The target is an Lrp/AsnC family transcriptional regulator from Thermomonospora, possibly a single domain of it: MRAQIAVVDPAAAGRPLTMIVTVEIDRRGPQDPAALDRWLAAEPAVQQAWQVAGDADYTLVATARDAAGYRAFLRRLVAENPAVVRCRSGMVLETVKRGLAVPVEDD

The starting binder is a nanobody of 122 residues: QVQLQESGGGLVQAGGSLRLSCAVSGSGFRIEFMDWYRQAPGKQRELVASLNSDGSTNYADSVKGRFTITRDNAKNTVYLQMNSLKPEDTAVYYCHAMVENLLVDGEYKVYWGQGTQVTVSS

Structure prediction before any mutation:
């Protein structure tokens, strides 16, 4: 077991808006390929981030206080990471399941 | 389809002025923000000035008091007024915009202009 953590309701923490974000980047530029990874890892609004296969390059879970806070996050993401060319946002309407549990194989 | 066109670059003496324009053409979008970046040879692209949809602005410390970003919403055009130009302002200036796609819910697209050269001679 690596850690015991509390799973906090984002709304109770003052961040009731959860967004599922996909990000596409332009890999043609001279940008440091690790810069976006470091930015995402350090950004408090980003709860989770993955590099993914498919039409997008990254999938994120971001939280915000409100729509203005989310737009400010998008602005920082785009302004500080010039390789970003598209973002698609999906607002979470209801949480069906949220957790970190991984089934452990008995054998 | 969205396109950005910059204009207004050129050669100018130190202490002089230039006004850059970036026109956004196309339909089916709303501008979320527009910025100006610049890139000198051998250096990374840096933010110069930004203008949010709410009218708020931000400037790099190196240009504060000398550069002003404004927007004409009717023309979907942003301007960068550059006064008291210095040789260190020499760079390719790029227009950069994030737009909301009004035809695809939740989609934001980022566009760059082709760049316009500003050269400030001493």
């Amino acid at each position: 077991m690596r850690a015991q953590i509390a799973v906090v309701d984002p709304a109770a923490a003052g961040r009731p808006l959860t967004m599922i974000v996909t990000v596409e980047i332009d890999r043609r530029g001279p940008q440091d390929p690790a810069a976006l990874d470091r930015w995402l890892a350090a950004e408090p609004a980003v709860q989770q981030a993955w590099q993914v296969a498919g039409d997008a390059d990254y999938t994120l879970v971001a939280t915000a206080r409100d729509a203005a806070g989310y737009r400010a996050f998008l602005r920082r993401l785009v302004a500080e990471n010039p390789a970003v060319v598209r973002c698609r946002s999906g607002m979470v309407l209801e949480t069906v399941k949220r957790g970190l549990a991984v089934p452990v194989e008995d054998d | 389809q969205v396109q950005l066109q910059e204009s207004g670059g050129g050669l100018v003496q130190a202490g002089g002025s230039l006004r850059l324009s970036c026109a956004v053409s196309g339909s089916g979008f709303r501008i979320e923000f527009m910025d100006w970046y610049r890139q000198a040879p051998g250096k990374q692209r840096e933010l110069v000035a930004s203008l949010n949809s709410d009218g708020s602005t931000n400037y790099a410390d190196s240009v504060k008091g000398r550069f002003t970003i404004t927007r004409d919403n009717a023309k979907n055009t942003v301007y960068l007024q550059m006064n008291s130009l210095k040789p260190e302002d020499t760079a390719v200036y790029y227009c950069h915009a994030m737009v909301e796609n009004l035809l695809v819910d939740g989609e934001y697209k980022v566009y760059w202009g082709q760049g316009t050269q500003v050269t400030v001679s001493s």

The site comprises a helix bearing the target's Arg71, Leu74, Arg75, Val78 and Ala79, a loop containing Pro82 and Val84, and a strand from Val85 to Ser89. The binder's CDR1 and CDR2 face the helix, while CDR3 pairs with the strand through backbone hydrogen bonds. Numbering is sequential along each chain, rather than by an antibody scheme; below, residues 71 to 91 are always the target's and all others the binder's. Every structure and change in binding comes from a computer prediction, not a measurement.

The first variant carries Y108H in CDR3, where Tyr108 rests against the target's Leu74 and forms a backbone hydrogen bond with Cys87. The edit is expected to help, and this becomes the working design. His108 keeps both contacts, so they do not explain the gain, though a smaller ring may fit more easily.

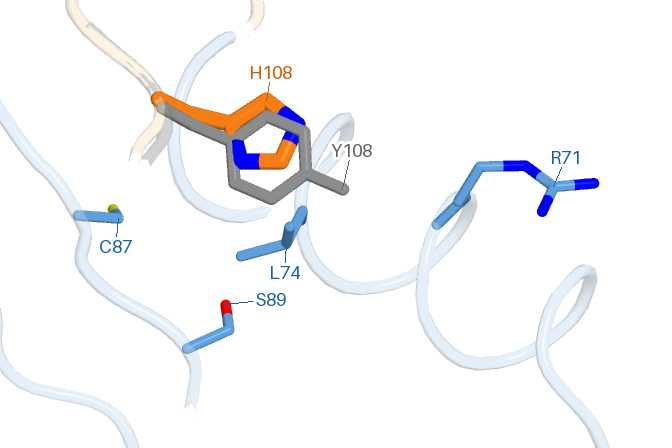
Y108H, with the old side chain in gray, the new one in orange, and target residues Arg71, Leu74, Cys87 and Ser89 in blue. In every panel, a dashed line is a polar contact in that particular model; some don't hold up in repeat predictions, and the text doesn't count them.

In CDR2, N52S shortens an asparagine that lies against the target's Arg75. Predicted affinity is about the same, and the edit is set aside. Serine touches the same arginine, suggesting that either small polar residue serves.

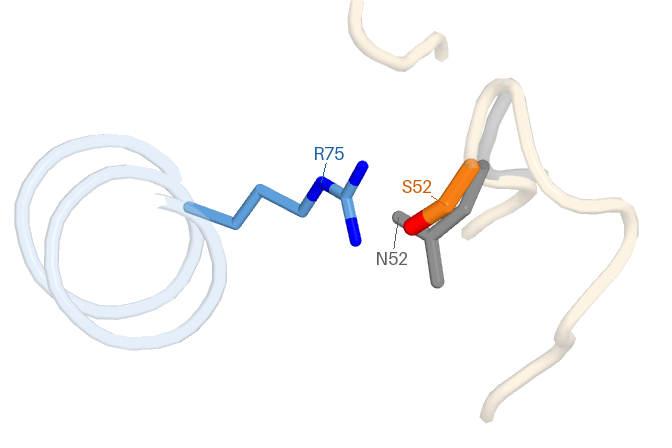
N52S beside the target's Arg75.

The next variant combines F33N and K109N. Phe33 in CDR1 covers Arg75, Val78 and Ala79, while Lys109 in CDR3 sits against the like-charged Arg86. The pair is predicted to bind better, and both edits enter the working design. Asn33 touches only Arg75, Asn109 hydrogen-bonds to Arg86, and the binder's Asp54 gains a salt bridge with Arg75. Relief of charge repulsion is a plausible cause, although neither edit is tested alone.

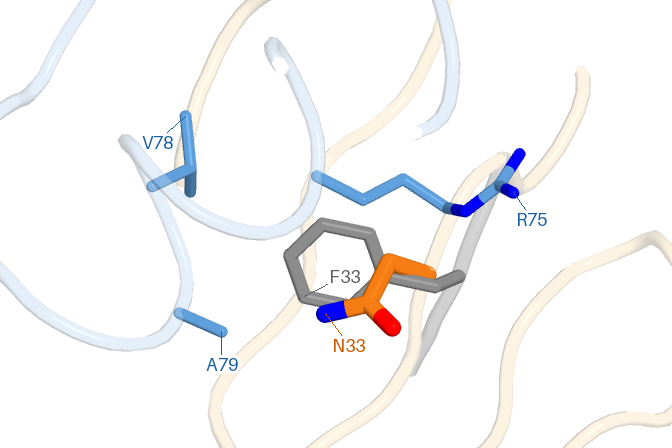
F33N with the target's Arg75, Val78 and Ala79.

H108Y and N109Y place tyrosines where His108 meets Leu74 and Cys87 and Asn109 bonds to Arg86. Predicted affinity is far lower. Tyr108 retains the histidine's contacts, but Tyr109 lies against Arg86 without a hydrogen bond. Undoing the earlier gain at 108 and losing this bond may both contribute.

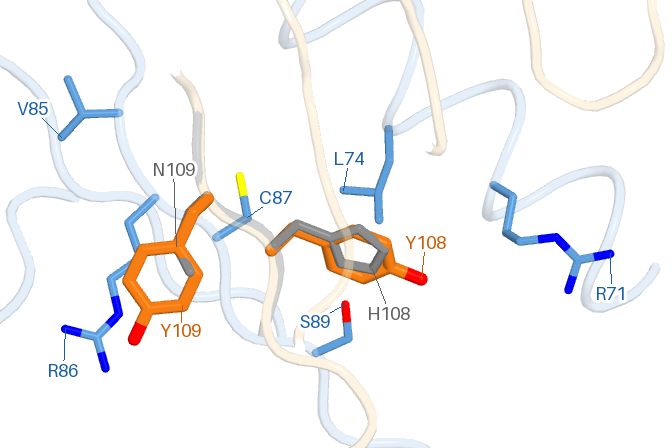
H108Y and N109Y near the target's Leu74, Arg86 and Cys87.

E32W replaces a CDR1 glutamate that forms salt bridges with Arg71 and Arg75, and H96F replaces a CDR3 histidine resting on Val78. Together they are expected to hurt badly. Trp32 lies against Arg71 and Leu74, and Phe96 still meets Val78, but the binder's framework Tyr37 loses its hold on Ala79 and Pro82. New bonds from the binder's Asp35 and Ser50 to Arg75 apparently cannot offset this and the lost glutamate.

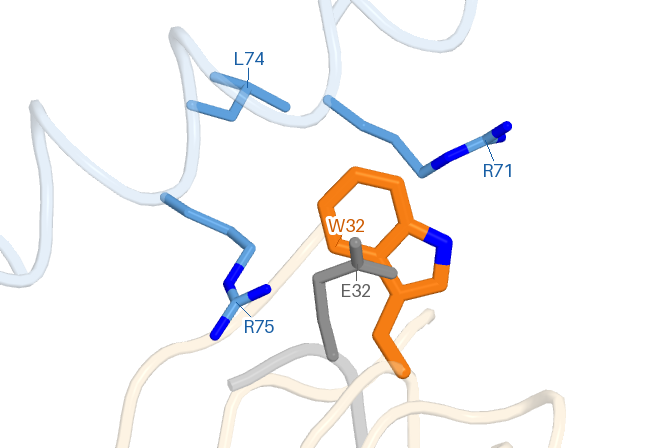
E32W among the target's Arg71, Leu74 and Arg75.

H96T alone puts a smaller residue in place of the histidine on Val78. This variant is predicted to bind much worse. Thr96 makes no lasting contact, Glu32 parts from Arg75, and Tyr37 leaves Pro82. The histidine may therefore help seat the neighboring binder surface.

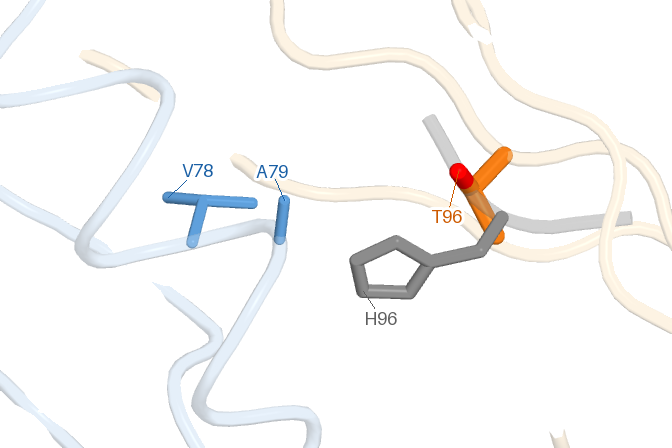
H96T opposite the target's Val78 and Ala79.

Along the strand, E107V and N109Q alter Glu107, which touches Arg86 and forms a salt bridge with Arg88, and Asn109, the hydrogen-bond partner of Arg86. The combination is expected to reduce affinity. Val107 touches both arginines but cannot pair with their charge, and the longer Gln109 only grazes Val85 and Arg86. Either lost polar interaction could be responsible.

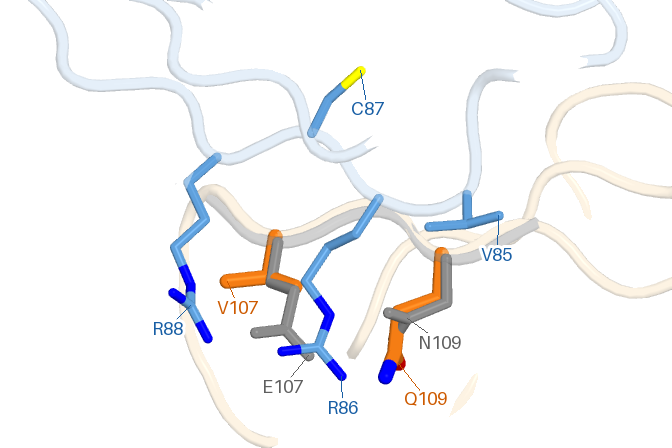
E107V and N109Q along the target's Val85 to Arg88.

Another variant pairs G106K with V110E. Gly106 makes a backbone hydrogen bond to Ser89; Val110 makes one to Val85 and nestles among Val78, Val84 and Val85. Predicted affinity falls sharply, and the model cannot place the binder reliably. Any explanation is tentative, but glutamate would bring charge into a hydrophobic patch, and lysine would approach an already positive strand.

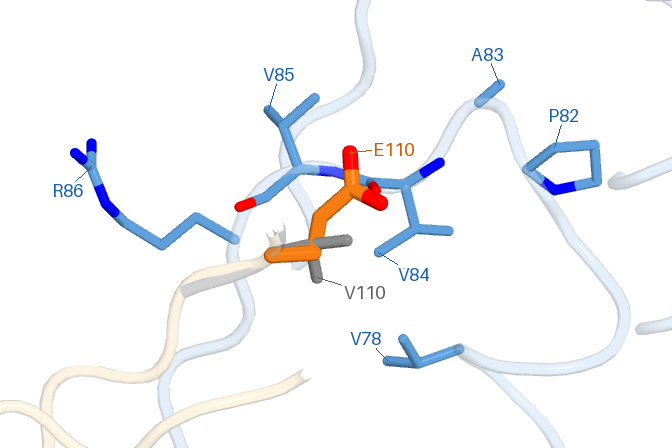
V110E, superimposed on the working design's pose, with the target's Val78, Val84 and Val85.

H108M exchanges the ring that meets Leu74, at the position bonded to Cys87, for a flexible chain. The edit is expected to hurt greatly. The binder shifts, Met108 contacts Arg71 instead, and the backbone bond to Cys87 disappears, while contacts around Arg75 rearrange. A compact ring seems better at keeping this part of CDR3 on the strand.

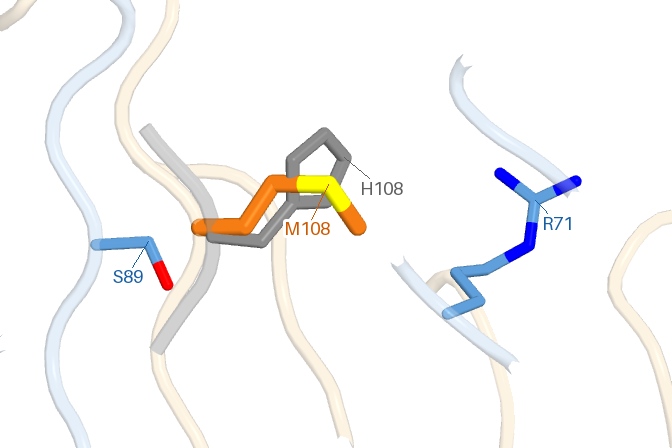
H108M, with the two binders superimposed, near the target's Arg71 and Ser89.

E32I removes the acid that bridges Arg71 and Arg75. Predicted affinity is lower. Ile32 still touches Arg75, but both salt bridges are gone, as is the one from the binder's Asp54. These arginines appear to need a charged partner more than a hydrophobic neighbor.

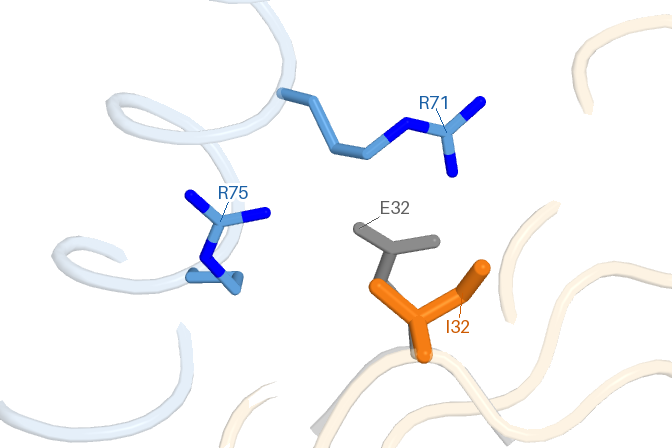
E32I with the target's Arg71 and Arg75.

N33L and N52S change two asparagines that both lie against Arg75. The variant is predicted to bind better and becomes the working design. Leu33 reaches Val78 and Ala79 as well as Arg75, Ser52 keeps its contact, and the binder's Ser53 gains a hydrogen bond to Arg75. Since N52S made little difference earlier, leucine's nonpolar coverage of the helix is the likelier cause, though the edits may cooperate.

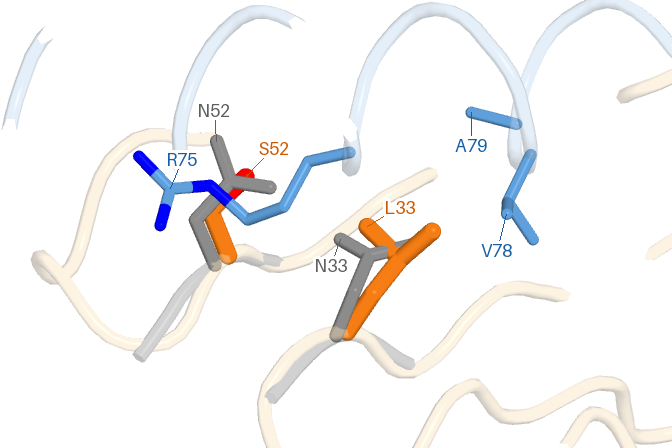
N33L and N52S against the target's Arg75, Val78 and Ala79.

V110Y enlarges the residue seated among the target's Val78, Val84 and Val85. It is expected to reduce affinity severely. Tyr110 keeps the backbone bond and extends to Arg86 and Cys87, but the binder moves: Leu33 leaves Val78 and Ala79, and Glu32 loses its bridge to Arg75. The ring probably wedges the surfaces apart, so extra local contact comes at a cost elsewhere.

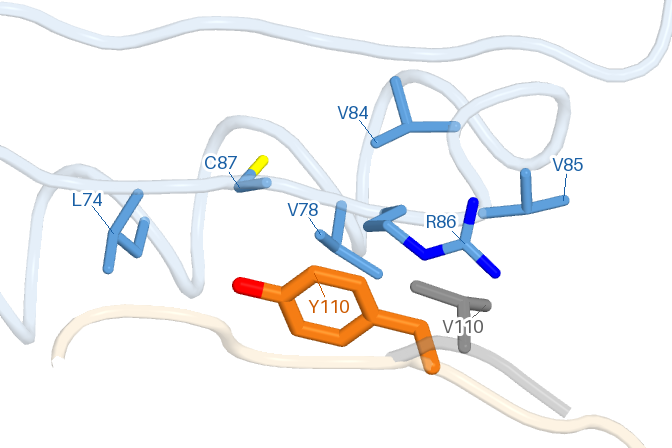
V110Y among the target's Val78, Val84, Val85, Arg86 and Cys87.

H96Y offers a larger ring in place of the histidine on Val78. Predicted affinity is much lower. Tyr96 adds a hydrogen bond to the Val78 backbone, yet Leu33 loses Arg75 and Val78, and Ser53 loses its bond to Arg75. Taken with the threonine and phenylalanine variants, this suggests a close match to histidine's size and shape.

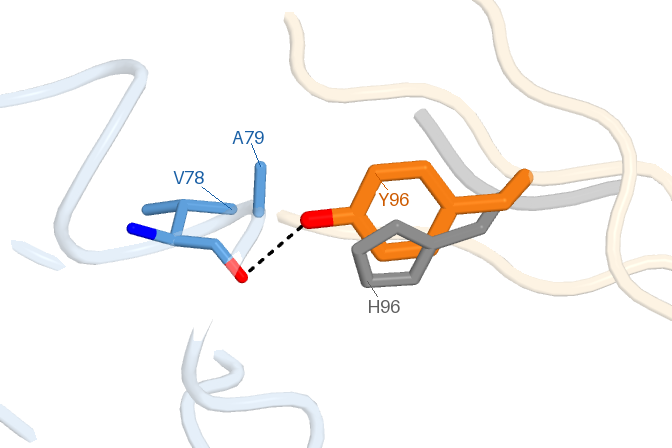
H96Y beside the target's Val78 and Ala79.

D54N neutralizes the CDR2 aspartate paired with Arg75, while V110L lengthens the valine in the hydrophobic patch. The pair is predicted to bind far worse. Asn54 hardly reaches Arg75. Leu110 preserves the valine's contacts, but Leu33 and His96 both lose Val78, and Leu33 also loses Ala79. Even modest extra bulk may disturb the fit, although the missing salt bridge could also account for the decline.

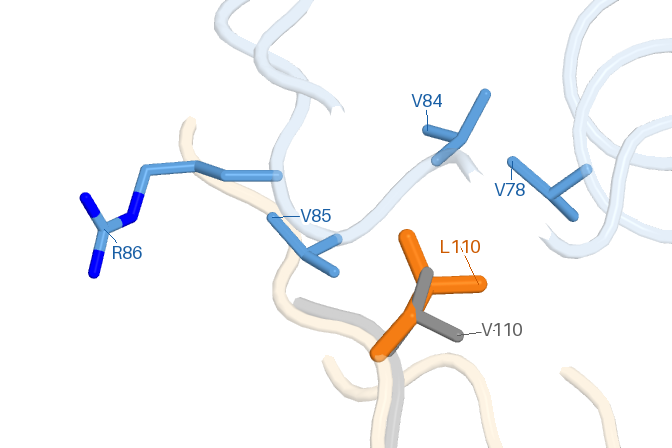
V110L with the target's Val78, Val84, Val85 and Arg86.

S52E and G106Y alter the serine against Arg75 and the glycine bonded to Ser89. Together they are expected to hurt. Glu52 gains a salt bridge with Arg75, and Tyr106 keeps the backbone bond while adding contact with Ser89 and Met91. The contacts offer no explanation; the loop may depend on glycine's flexibility, or Arg75 may have enough acidic partners already.

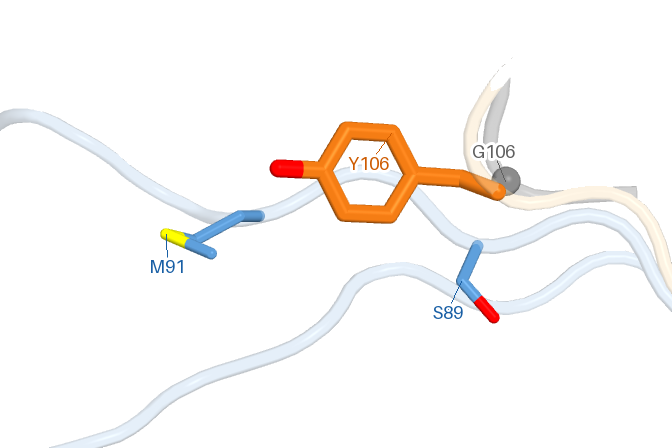
G106Y near the target's Ser89 and Met91.

L33N and N109R replace the leucine spanning Arg75, Val78 and Ala79 and the asparagine bonded to Arg86. Predicted affinity is lower. Asn33 retains only Arg75, Ser53 loses its hydrogen bond, and Arg109 brings positive charge close to Arg86 and Arg88. Reduced helix coverage and renewed repulsion probably both matter.

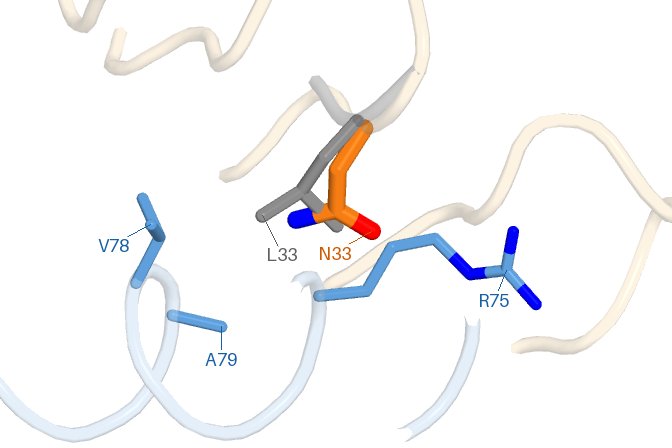
L33N with the target's Arg75, Val78 and Ala79.

D35W puts a large ring at a CDR1 position where aspartate only brushes Ala79. This variant is predicted to bind worse. Trp35 covers Val78 and Ala79, and the binder's Trp112 gains a hydrogen bond to the Pro82 backbone. However, Leu33 loses those two helix residues and Tyr37 loses Pro82, so the tryptophan seems to displace useful contacts.

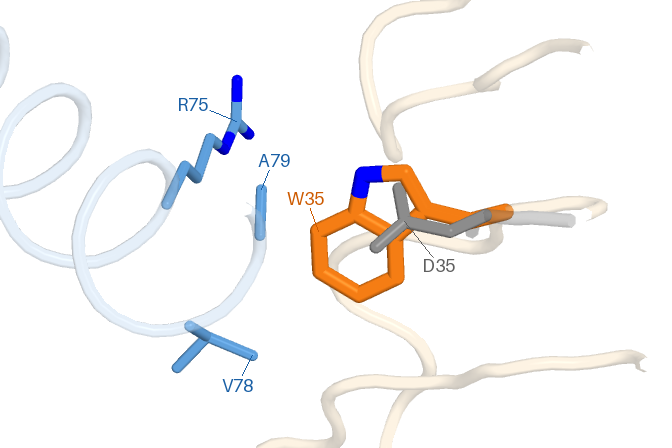
D35W facing the target's Arg75, Val78 and Ala79.

D35A and S50Y change two residues, in CDR1 and CDR2, that each graze Ala79. Affinity is expected to stay about level, and the working design is unchanged. Ala35 has no steady partner, while Tyr50 rests on Ala79. This edge may be tolerant, or the two effects may cancel.

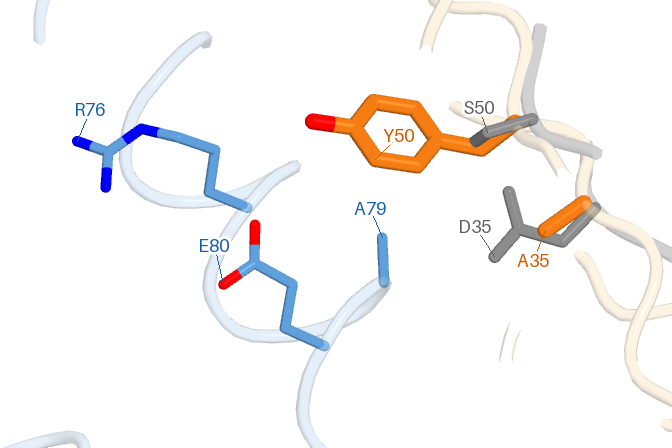
S50Y and D35A near the target's Arg76, Ala79 and Glu80.

G106Y and V110F introduce rings at the glycine bonded to Ser89 and the valine among Val78, Val84 and Val85. The combination is expected to reduce affinity greatly. Both backbone bonds survive and Phe110 reaches Leu74, Arg86 and Cys87, but the binder shifts, pulling Leu33 off Val78 and Ala79 and breaking the bridge from Glu32 to Arg75. The resemblance to V110Y points to crowding at 110, though G106Y may contribute.

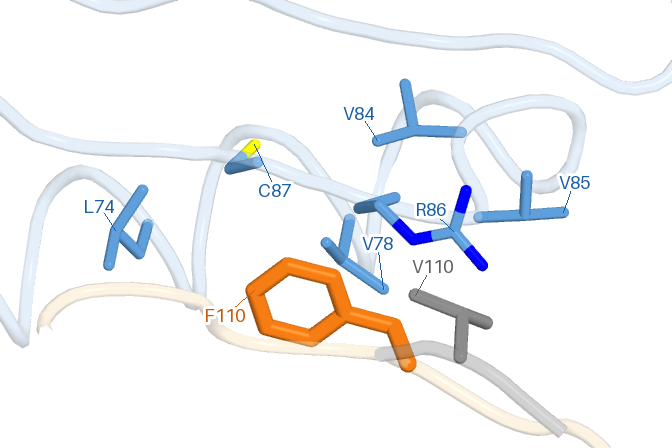
V110F among the target's Leu74, Val78 and Val84 to Cys87.

The best design overall carries F33L, N52S, Y108H and K109N. It is predicted to bind far better than the starting nanobody, with a confidently modelled interface.

Its sequence is: QVQLQESGGGLVQAGGSLRLSCAVSGSGFRIELMDWYRQAPGKQRELVASLSSDGSTNYADSVKGRFTITRDNAKNTVYLQMNSLKPEDTAVYYCHAMVENLLVDGEHNVYWGQGTQVTVSS

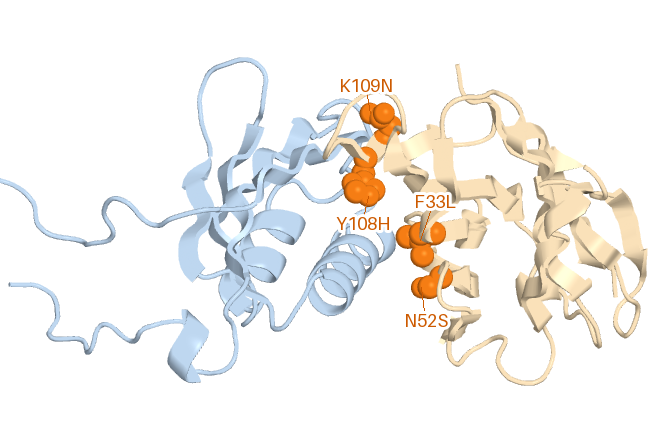
The final complex, with the target in pale blue, the binder in pale orange, and side chains that differ from the start as orange spheres.

Against this target, the predictions favor a binder that pairs CDR3 with the strand through backbone bonds at 106, 108 and 110, while covering the helix with closely fitted side chains. Valine at 110, histidine at 96 and 108, and leucine at 33 suit the hydrophobic surface around the target's Leu74, Val78 and Ala79, supported by the binder's Met98, Tyr37 and Trp112. The target's arginines are best met by acids at 32, 54 and 107 and by a neutral asparagine at 109, with a small polar residue sufficient at 52. The predictions argue against positive charge at 109, removing those acids, replacing either histidine, and adding bulk at 35 or 110, where new contacts tend to cost established ones.